Designing a nanobody against NblA

The helical site on NblA, a phycobilisome degradation protein from cyanobacteria, poses a mixed chemical problem. Nonpolar methionine, leucine and alanine side chains lie beside charged glutamates and arginines. A binder must cover the first kind while pairing with the second or leaving them access to water.

Target sequence: MTDNPSTLRMEQQFRLKMLGDAVKGASHEQLEELFLEASRQLMLKDNWIHQMFRECHFSGFPGLKKST

Starting nanobody: QVQLVESGGGLVQAGDSLRLSCAASGRTSDTYTMAWFRQAPGKEREFVAAIFLLLGVTYYADSVRGRFTISKDNAKNTVNLRMNSLKSEDTAIYYCAALTEFILGPPEREEEYDYWGQGTQVTVSS

A model of the two together, with the target as the first chain:
Amino acid sequence: MTDNPSTLRMEQQFRLKMLGDAVKGASHEQLEELFLEASRQLMLKDNWIHQMFRECHFSGFPGLKKST
Amino acid sequence: QVQLVESGGGLVQAGDSLRLSCAASGRTSDTYTMAWFRQAPGKEREFVAAIFLLLGVTYYADSVRGRFTISKDNAKNTVNLRMNSLKSEDTAIYYCAALTEFILGPPEREEEYDYWGQGTQVTVSS
Repeated sequence: MTDNPSTLRMEQQFRLKMLGDAVKGASHEQLEELFLEASRQLMLKDNWIHQMFRECHFSGFPGLKKST
Repeated sequence: QVQLVESGGGLVQAGDSLRLSCAASGRTSDTYTMAWFRQAPGKEREFVAAIFLLLGVTYYADSVRGRFTISKDNAKNTVNLRMNSLKSEDTAIYYCAALTEFILGPPEREEEYDYWGQGTQVTVSS
């Protein structure tokens, strides 16, 4: 399996291909809705990533001062 | 959390039609795929049909293609299975399933689905 977070795993590539097939024939309105929903999910995942970094950084590093 | 409630099952004769409904409640805004599976006595649960809700794309098992139709209502929380030309081999408990991840995957894999209803019995007598 790939350990590189900058590349898609084979299973992820397969899922992306399935989505590519599924959007064939989609109307412009359907593609707009899908794009906005995908963008919303990216923002939510970004929020979760930043929250995890803040919690890990705060709790896991004794002796480090928190900057203001 | 999503709760799924199936309805519309019953006893019918071969050749009849039946319509199942699956109502989703709870945090349904994150539901992206809904599916029907079925389990006959003594058999493993098998895929019947699925719909990717945002695009309306449908998928069917070969055994039901052309006889069953999965569709969504205008309300994104309800999915129906119209079953025509029923056969005795269609006798099973029918389960509704939902995927709440924004990712499309093989619709026939049970492990893709996060939530399951309790099932509704369909019995087709000959």

Residues are numbered sequentially along each chain, not by an antibody scheme. All structures and effects on binding here are computed estimates, not measurements.

At the start, the nanobody's CDR1 loop makes polar contacts with the target's Glu37, Arg40 and Gln41. CDR2 covers target residues from Leu19 to Glu37, while CDR3 reaches both the Met18 region and Ala38. Every mutation is in the nanobody, and each candidate is made from and compared with the incumbent, the best design so far.

Does changing leucine 54 to isoleucine and leucine 104 to phenylalanine hurt predicted binding?

Result: No, it helps, and this candidate becomes the incumbent. In CDR3, Leu104 lay against the target's Met18, whereas Phe104 also covers Leu19 and Ala22 and makes a backbone hydrogen bond with Arg15. In CDR2, Ile54 keeps the target's Glu33 and Glu37 and adds Leu34, while the binder's Phe52 leaves Leu19. Wider nonpolar coverage plausibly explains the gain, though neither mutation is tested alone.

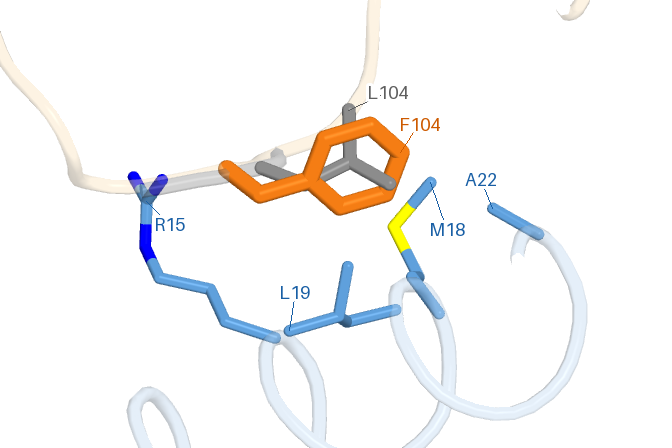
Leucine 104 (old side chain, gray) to phenylalanine (new, orange), with the target's Arg15, Met18, Leu19 and Ala22 (blue). The close-ups each come from a single predicted structure, whose polar contacts are dashed; the text counts only contacts that most of the models share.

Is a variant with tyrosine 32 to threonine, phenylalanine 52 to serine and phenylalanine 104 to tyrosine predicted to outperform the incumbent?

Result: No, it underperforms badly and cannot be placed reliably on the target. Tyr32 in CDR1 had hydrogen-bonded to the target's Glu37 and Gln41, and Phe52 had rested on Leu34. Removing both rings while bringing a hydroxyl to the nonpolar patch under position 104 offers several possible causes.

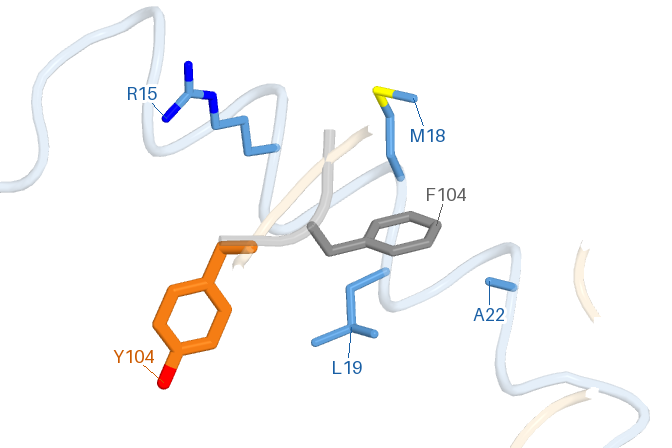
Phenylalanine 104 to tyrosine, with the target's Arg15, Met18, Leu19 and Ala22.

Is glycine 105 to proline an upgrade for predicted binding?

Result: Yes, it is an upgrade, and it is carried forward. Gly105 in CDR3 only grazed the target's Arg15 and Met18, but proline sits against both. Its ring supplies nonpolar surface and may also stiffen the loop. The binder's Tyr32 gains a hydrogen bond to the target's Arg40, although Pro106 loses Phe14 and Met18, and Leu55 loses Gln30.

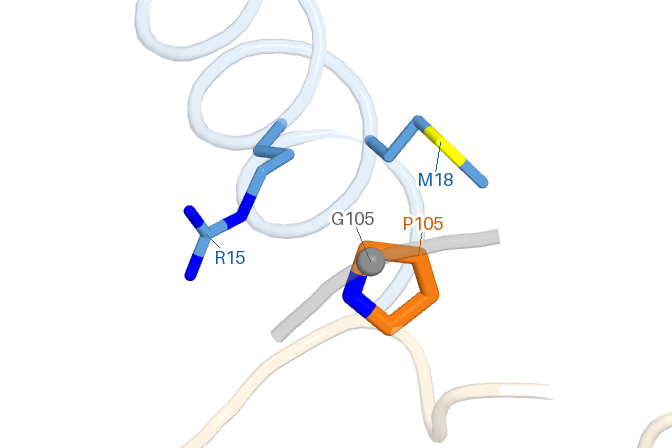
Glycine 105 to proline, with the target's Arg15 and Met18.

Would tyrosine 32 to asparagine, isoleucine 103 to phenylalanine and proline 105 to methionine together alter predicted binding?

Result: Yes, it becomes far weaker, with no dependable bound structure. Ile103 in CDR3 had only brushed the target's Arg15, but Tyr32 and Pro105 both made close contacts. Asparagine's shorter reach or methionine's flexibility could be responsible, and the added ring cannot be cleared either.

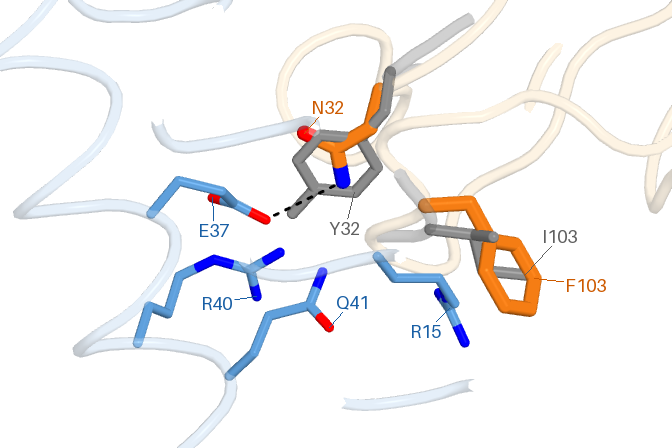
Tyrosine 32 to asparagine and isoleucine 103 to phenylalanine, with the target's Arg15, Glu37, Arg40 and Gln41.

Does tyrosine 32 to arginine hurt predicted binding?

Result: Yes, it hurts. Arg32 stays against the target's Glu37 and forms a salt bridge with it, but tyrosine's hydrogen bonds to Arg40 and Gln41 disappear. The new positive charge also sits near the target's Arg40, so repulsion probably offsets the attraction.

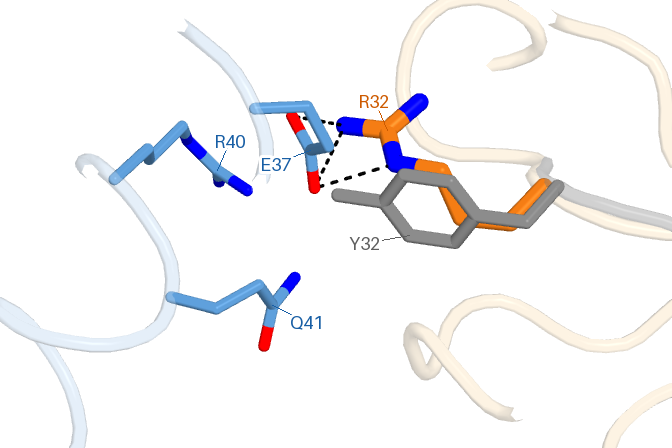
Tyrosine 32 to arginine, with the target's Glu37, Arg40 and Gln41.

Is a variant with isoleucine 54 to asparagine and phenylalanine 102 to isoleucine expected to outperform the incumbent?

Result: No, it underperforms. Asn54 hydrogen-bonds to the target's Gln30 and Glu33 and keeps Leu34, but gives up Glu37. In CDR3, Ile102 retains phenylalanine's contacts with the target's Leu34, Glu37, Ala38 and Gln41, and both it and Thr100 gain backbone hydrogen bonds with Gln41. The binder's Tyr32, however, loses its hydrogen bonds. The new bonds may not repay that loss and the cost of drawing asparagine out of water.

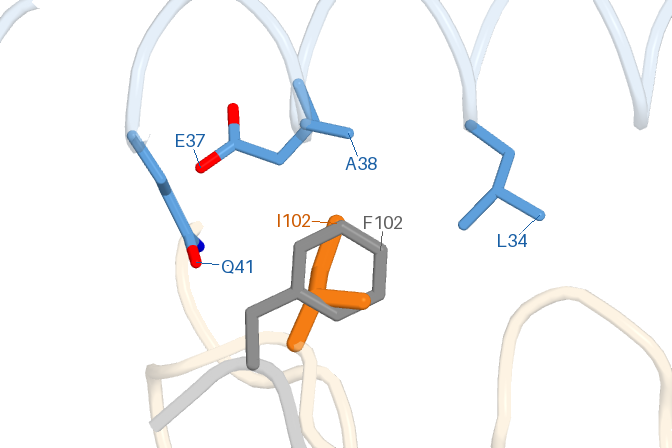
Phenylalanine 102 to isoleucine, with the target's Leu34, Glu37, Ala38 and Gln41.

Is the combination of tyrosine 32 to isoleucine, isoleucine 54 to leucine and phenylalanine 102 to leucine a predicted upgrade?

Result: Yes, and all three mutations pass into the new incumbent. Ile32 lies against the target's Glu37 without tyrosine's hydrogen bonds, and the restored Leu54 keeps Leu34 and Glu37 while leaving Glu33. Leu102 covers less than phenylalanine did, just Glu37 and Ala38, but it and Thr100 make backbone hydrogen bonds with the target's Gln41. Smaller nonpolar side chains may let the loops settle closer, although the credit belongs to the set.

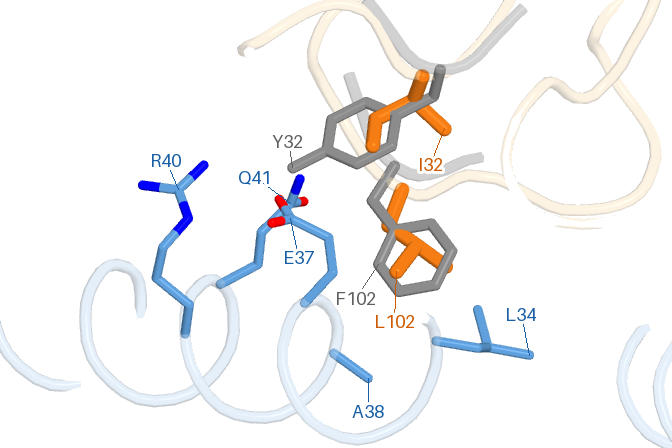
Phenylalanine 102 to leucine and tyrosine 32 to isoleucine, with the target's Leu34, Glu37, Ala38, Arg40 and Gln41.

Would phenylalanine 52 to tyrosine, glutamate 101 to phenylalanine and leucine 102 to alanine leave predicted binding any different?

Result: Yes, much weaker, and the candidate's position on the target is uncertain. Alanine probably cannot fill the space Leu102 occupied over the target's Glu37 and Ala38. Tyrosine adds a hydroxyl to a ring that faced Leu34, and a bulky group replaces CDR3's Glu101, which only skimmed Gln41. Any of these could contribute.

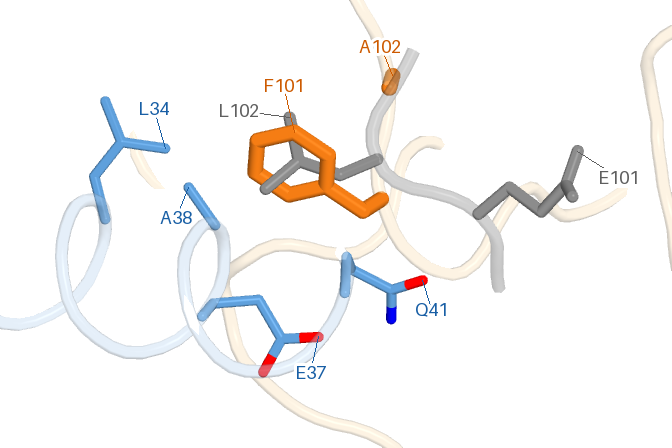
Leucine 102 to alanine and glutamate 101 to phenylalanine, with the target's Leu34, Glu37, Ala38 and Gln41.

Do phenylalanine 52 to leucine and leucine 54 to valine hurt modelled binding?

Result: Yes, they hurt. Leu52 no longer holds the target's Leu34, and Val54 keeps Leu34 but trades Glu37 for Glu33. The binder's Leu55 loses the target's Ala22, and Leu102 shifts from Glu37 to Leu34. Both replacements are nonpolar, so insufficient reach is a likely explanation.

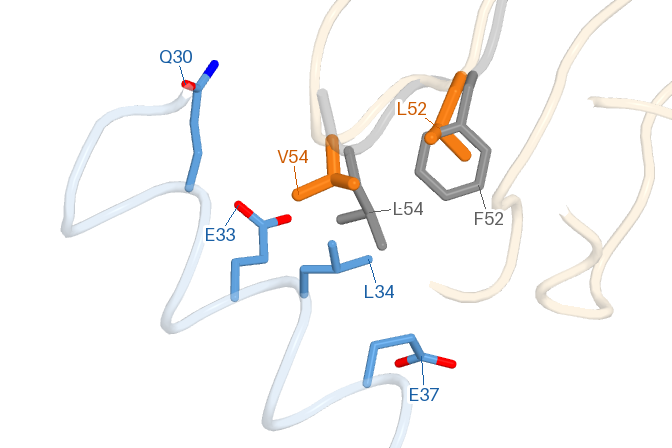
Leucine 54 to valine and phenylalanine 52 to leucine, with the target's Gln30, Glu33, Leu34 and Glu37.

Does a variant with glutamate 101 to aspartate and proline 105 to isoleucine outperform the incumbent in predicted binding?

Result: No, it falls far short. The mutated positions keep their partners, with Asp101 grazing the target's Gln41 and Ile105 against Arg15 and Met18. Elsewhere, the binder's Phe104 loses Met18 and Ala22, Leu102 trades Glu37 for Leu34, and Leu55 gains Val23. Proline may have been holding its aromatic neighbour in place, though aspartate could also disturb the loop.

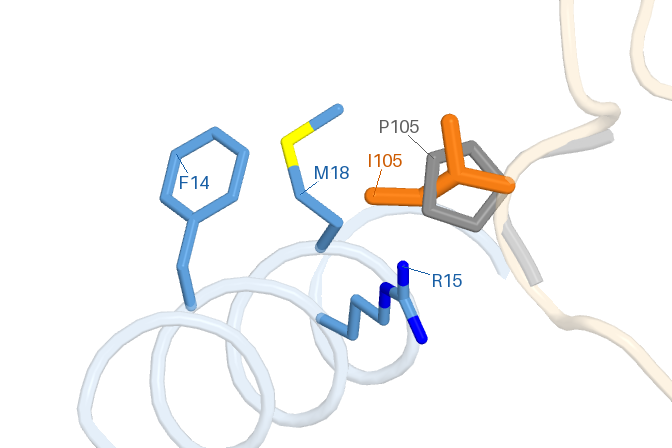
Proline 105 to isoleucine, with the target's Phe14, Arg15 and Met18.

Are leucine 55 to tryptophan, leucine 102 to isoleucine and phenylalanine 104 to histidine a predicted upgrade?

Result: No, they are a large downgrade, and no trustworthy complex emerges. Leu55 in CDR2 had bridged the target's Ala22 and Leu34, where tryptophan may be too bulky. Histidine brings polarity to the target's Met18, Leu19 and Ala22, and isoleucine changes the shape presented to Ala38. Their separate effects are unknown.

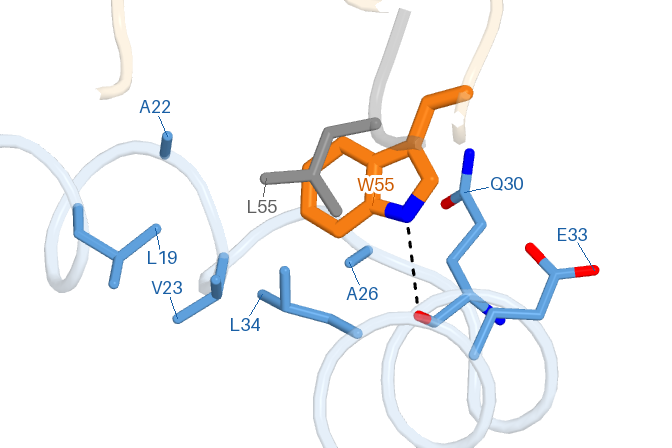
Leucine 55 to tryptophan, with the target's Leu19, Ala22, Val23, Ala26, Gln30, Glu33 and Leu34.

Would phenylalanine 52 to glutamine and leucine 102 to isoleucine change how the nanobody is expected to bind?

Result: Yes, it is predicted to bind far more weakly. Ile102 preserves leucine's contacts and adds a close approach to the target's Gln41. Gln52 makes only glancing contact with the target's Leu34, and the binder's Leu55 loses Ala22. This suggests a loosened CDR2, but isoleucine is not excluded, since every candidate carrying it at 102 falls behind.

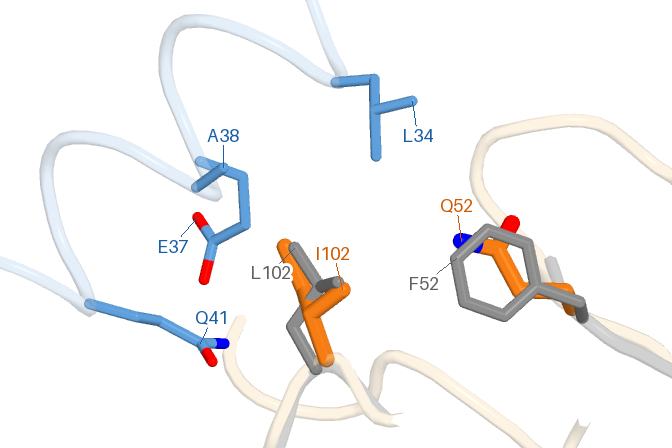
Leucine 102 to isoleucine and phenylalanine 52 to glutamine, with the target's Leu34, Glu37, Ala38 and Gln41.

Does valine 57 to phenylalanine hurt predicted binding?

Result: Yes, it hurts. Val57 in CDR2 hardly reached the target's Ala22. Phe57 rests against it, but the binder's Leu55 loses that same contact. The ring appears to displace a neighbour instead of covering new surface.

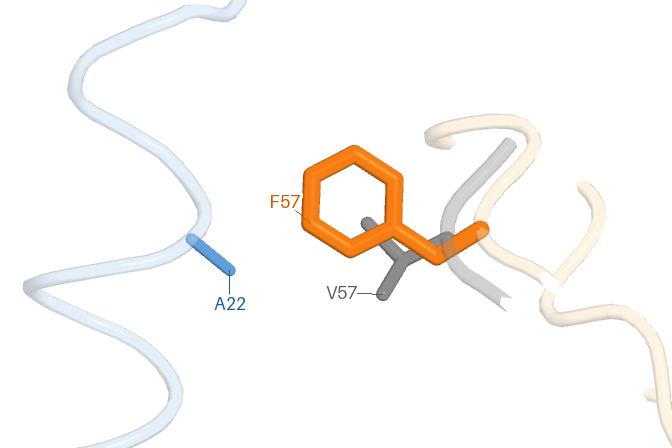
Valine 57 to phenylalanine, with the target's Ala22.

Is a variant with leucine 55 to serine and valine 57 to proline predicted to outperform the incumbent?

Result: No, it underperforms by a wide margin, without a reliable placement. Serine is probably too short and polar to replace leucine between the target's Ala22 and Leu34. Proline removes little contact but could distort CDR2.

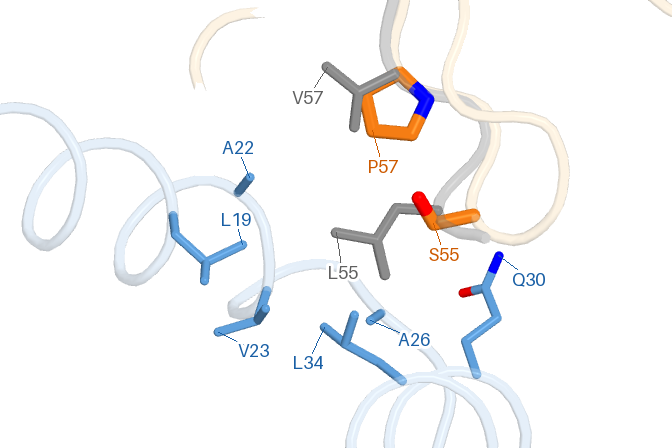
Leucine 55 to serine and valine 57 to proline, laid onto the earlier design's pose, with the target's Leu19, Ala22, Val23, Ala26, Gln30 and Leu34.

Are leucine 55 to tyrosine, isoleucine 103 to valine and proline 105 to serine an upgrade in modelled binding?

Result: No, they are a steep downgrade, leaving the bound arrangement unresolved. Tyrosine may crowd leucine's place by the target's Ala22 and Leu34, while serine gives up the ring that met Arg15 and Met18. Valine alters only a marginal contact with Arg15, but its effect is not isolated.

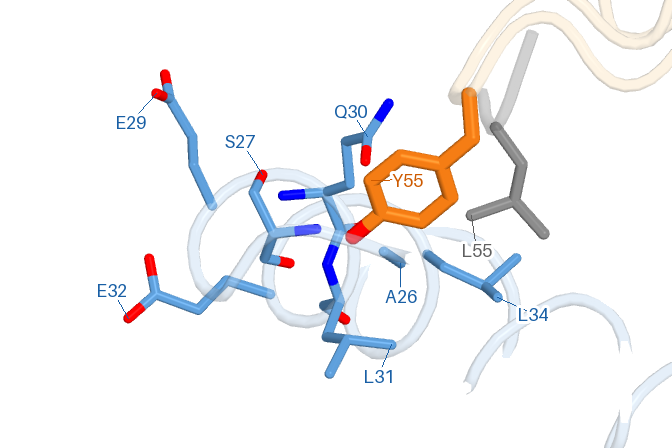
Leucine 55 to tyrosine, laid onto the earlier design's pose, with the target's Ala26, Ser27, Glu29, Gln30, Leu31, Glu32 and Leu34.

Would phenylalanine 52 to isoleucine and leucine 55 to alanine leave predicted binding any different?

Result: Yes, far weaker, with no convincing fit to the target. Both original side chains met the target's Leu34, and Leu55 also reached Ala22. Shrinking them together probably leaves this surface poorly covered.

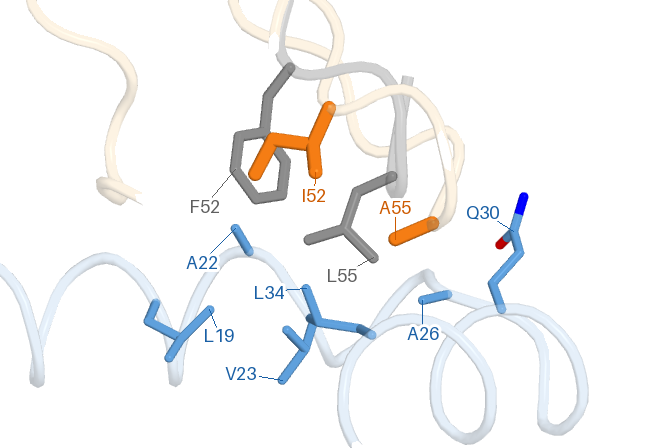
Leucine 55 to alanine and phenylalanine 52 to isoleucine, with the target's Leu19, Ala22, Val23, Ala26, Gln30 and Leu34.

The best design overall is the seventh candidate, which differs from the start by Ile32, Leu102, Phe104 and Pro105. It is predicted to bind far better than the starting nanobody, though confidence in its interface is moderate.

Final sequence: QVQLVESGGGLVQAGDSLRLSCAASGRTSDTITMAWFRQAPGKEREFVAAIFLLLGVTYYADSVRGRFTISKDNAKNTVNLRMNSLKSEDTAIYYCAALTELIFPPPEREEEYDYWGQGTQVTVSS

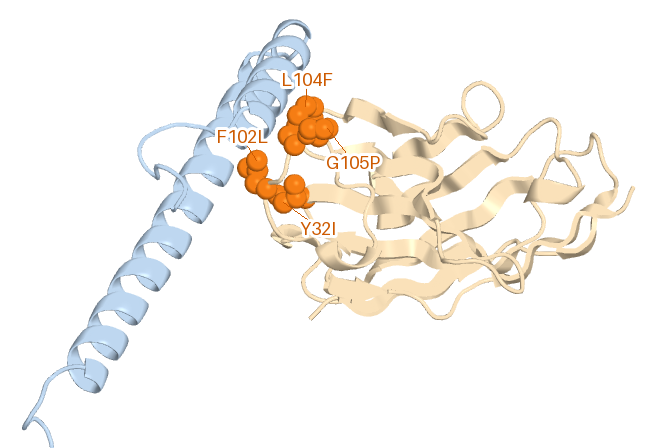
The final complex, with the target in pale blue, the binder in pale orange and side chains that differ from the start as orange spheres.

The predictions favor fitted nonpolar side chains along this helical surface. The target's Met18, Leu19 and Ala22 suit the binder's Phe104, with Pro105 against Arg15 and Met18, and Tyr59 also meeting Met18. The target's Leu34 is covered by the binder's Phe52, Leu54 and Leu55, and every candidate that replaces Phe52 or Leu55 does worse, always alongside other mutations. Around the target's Glu37 and Ala38, the favored set is the uncharged Ile32 and Leu102, with Thr100 and Leu102 making backbone hydrogen bonds to Gln41.

The clearest things to avoid are arginine at binder position 32, near the target's Arg40, and phenylalanine at 57, where it competes with Leu55. Less directly, the predictions disfavor shrinking or adding polarity to the nonpolar CDR2 contacts, large rings at 55, polar rings at 104, and replacing Pro105.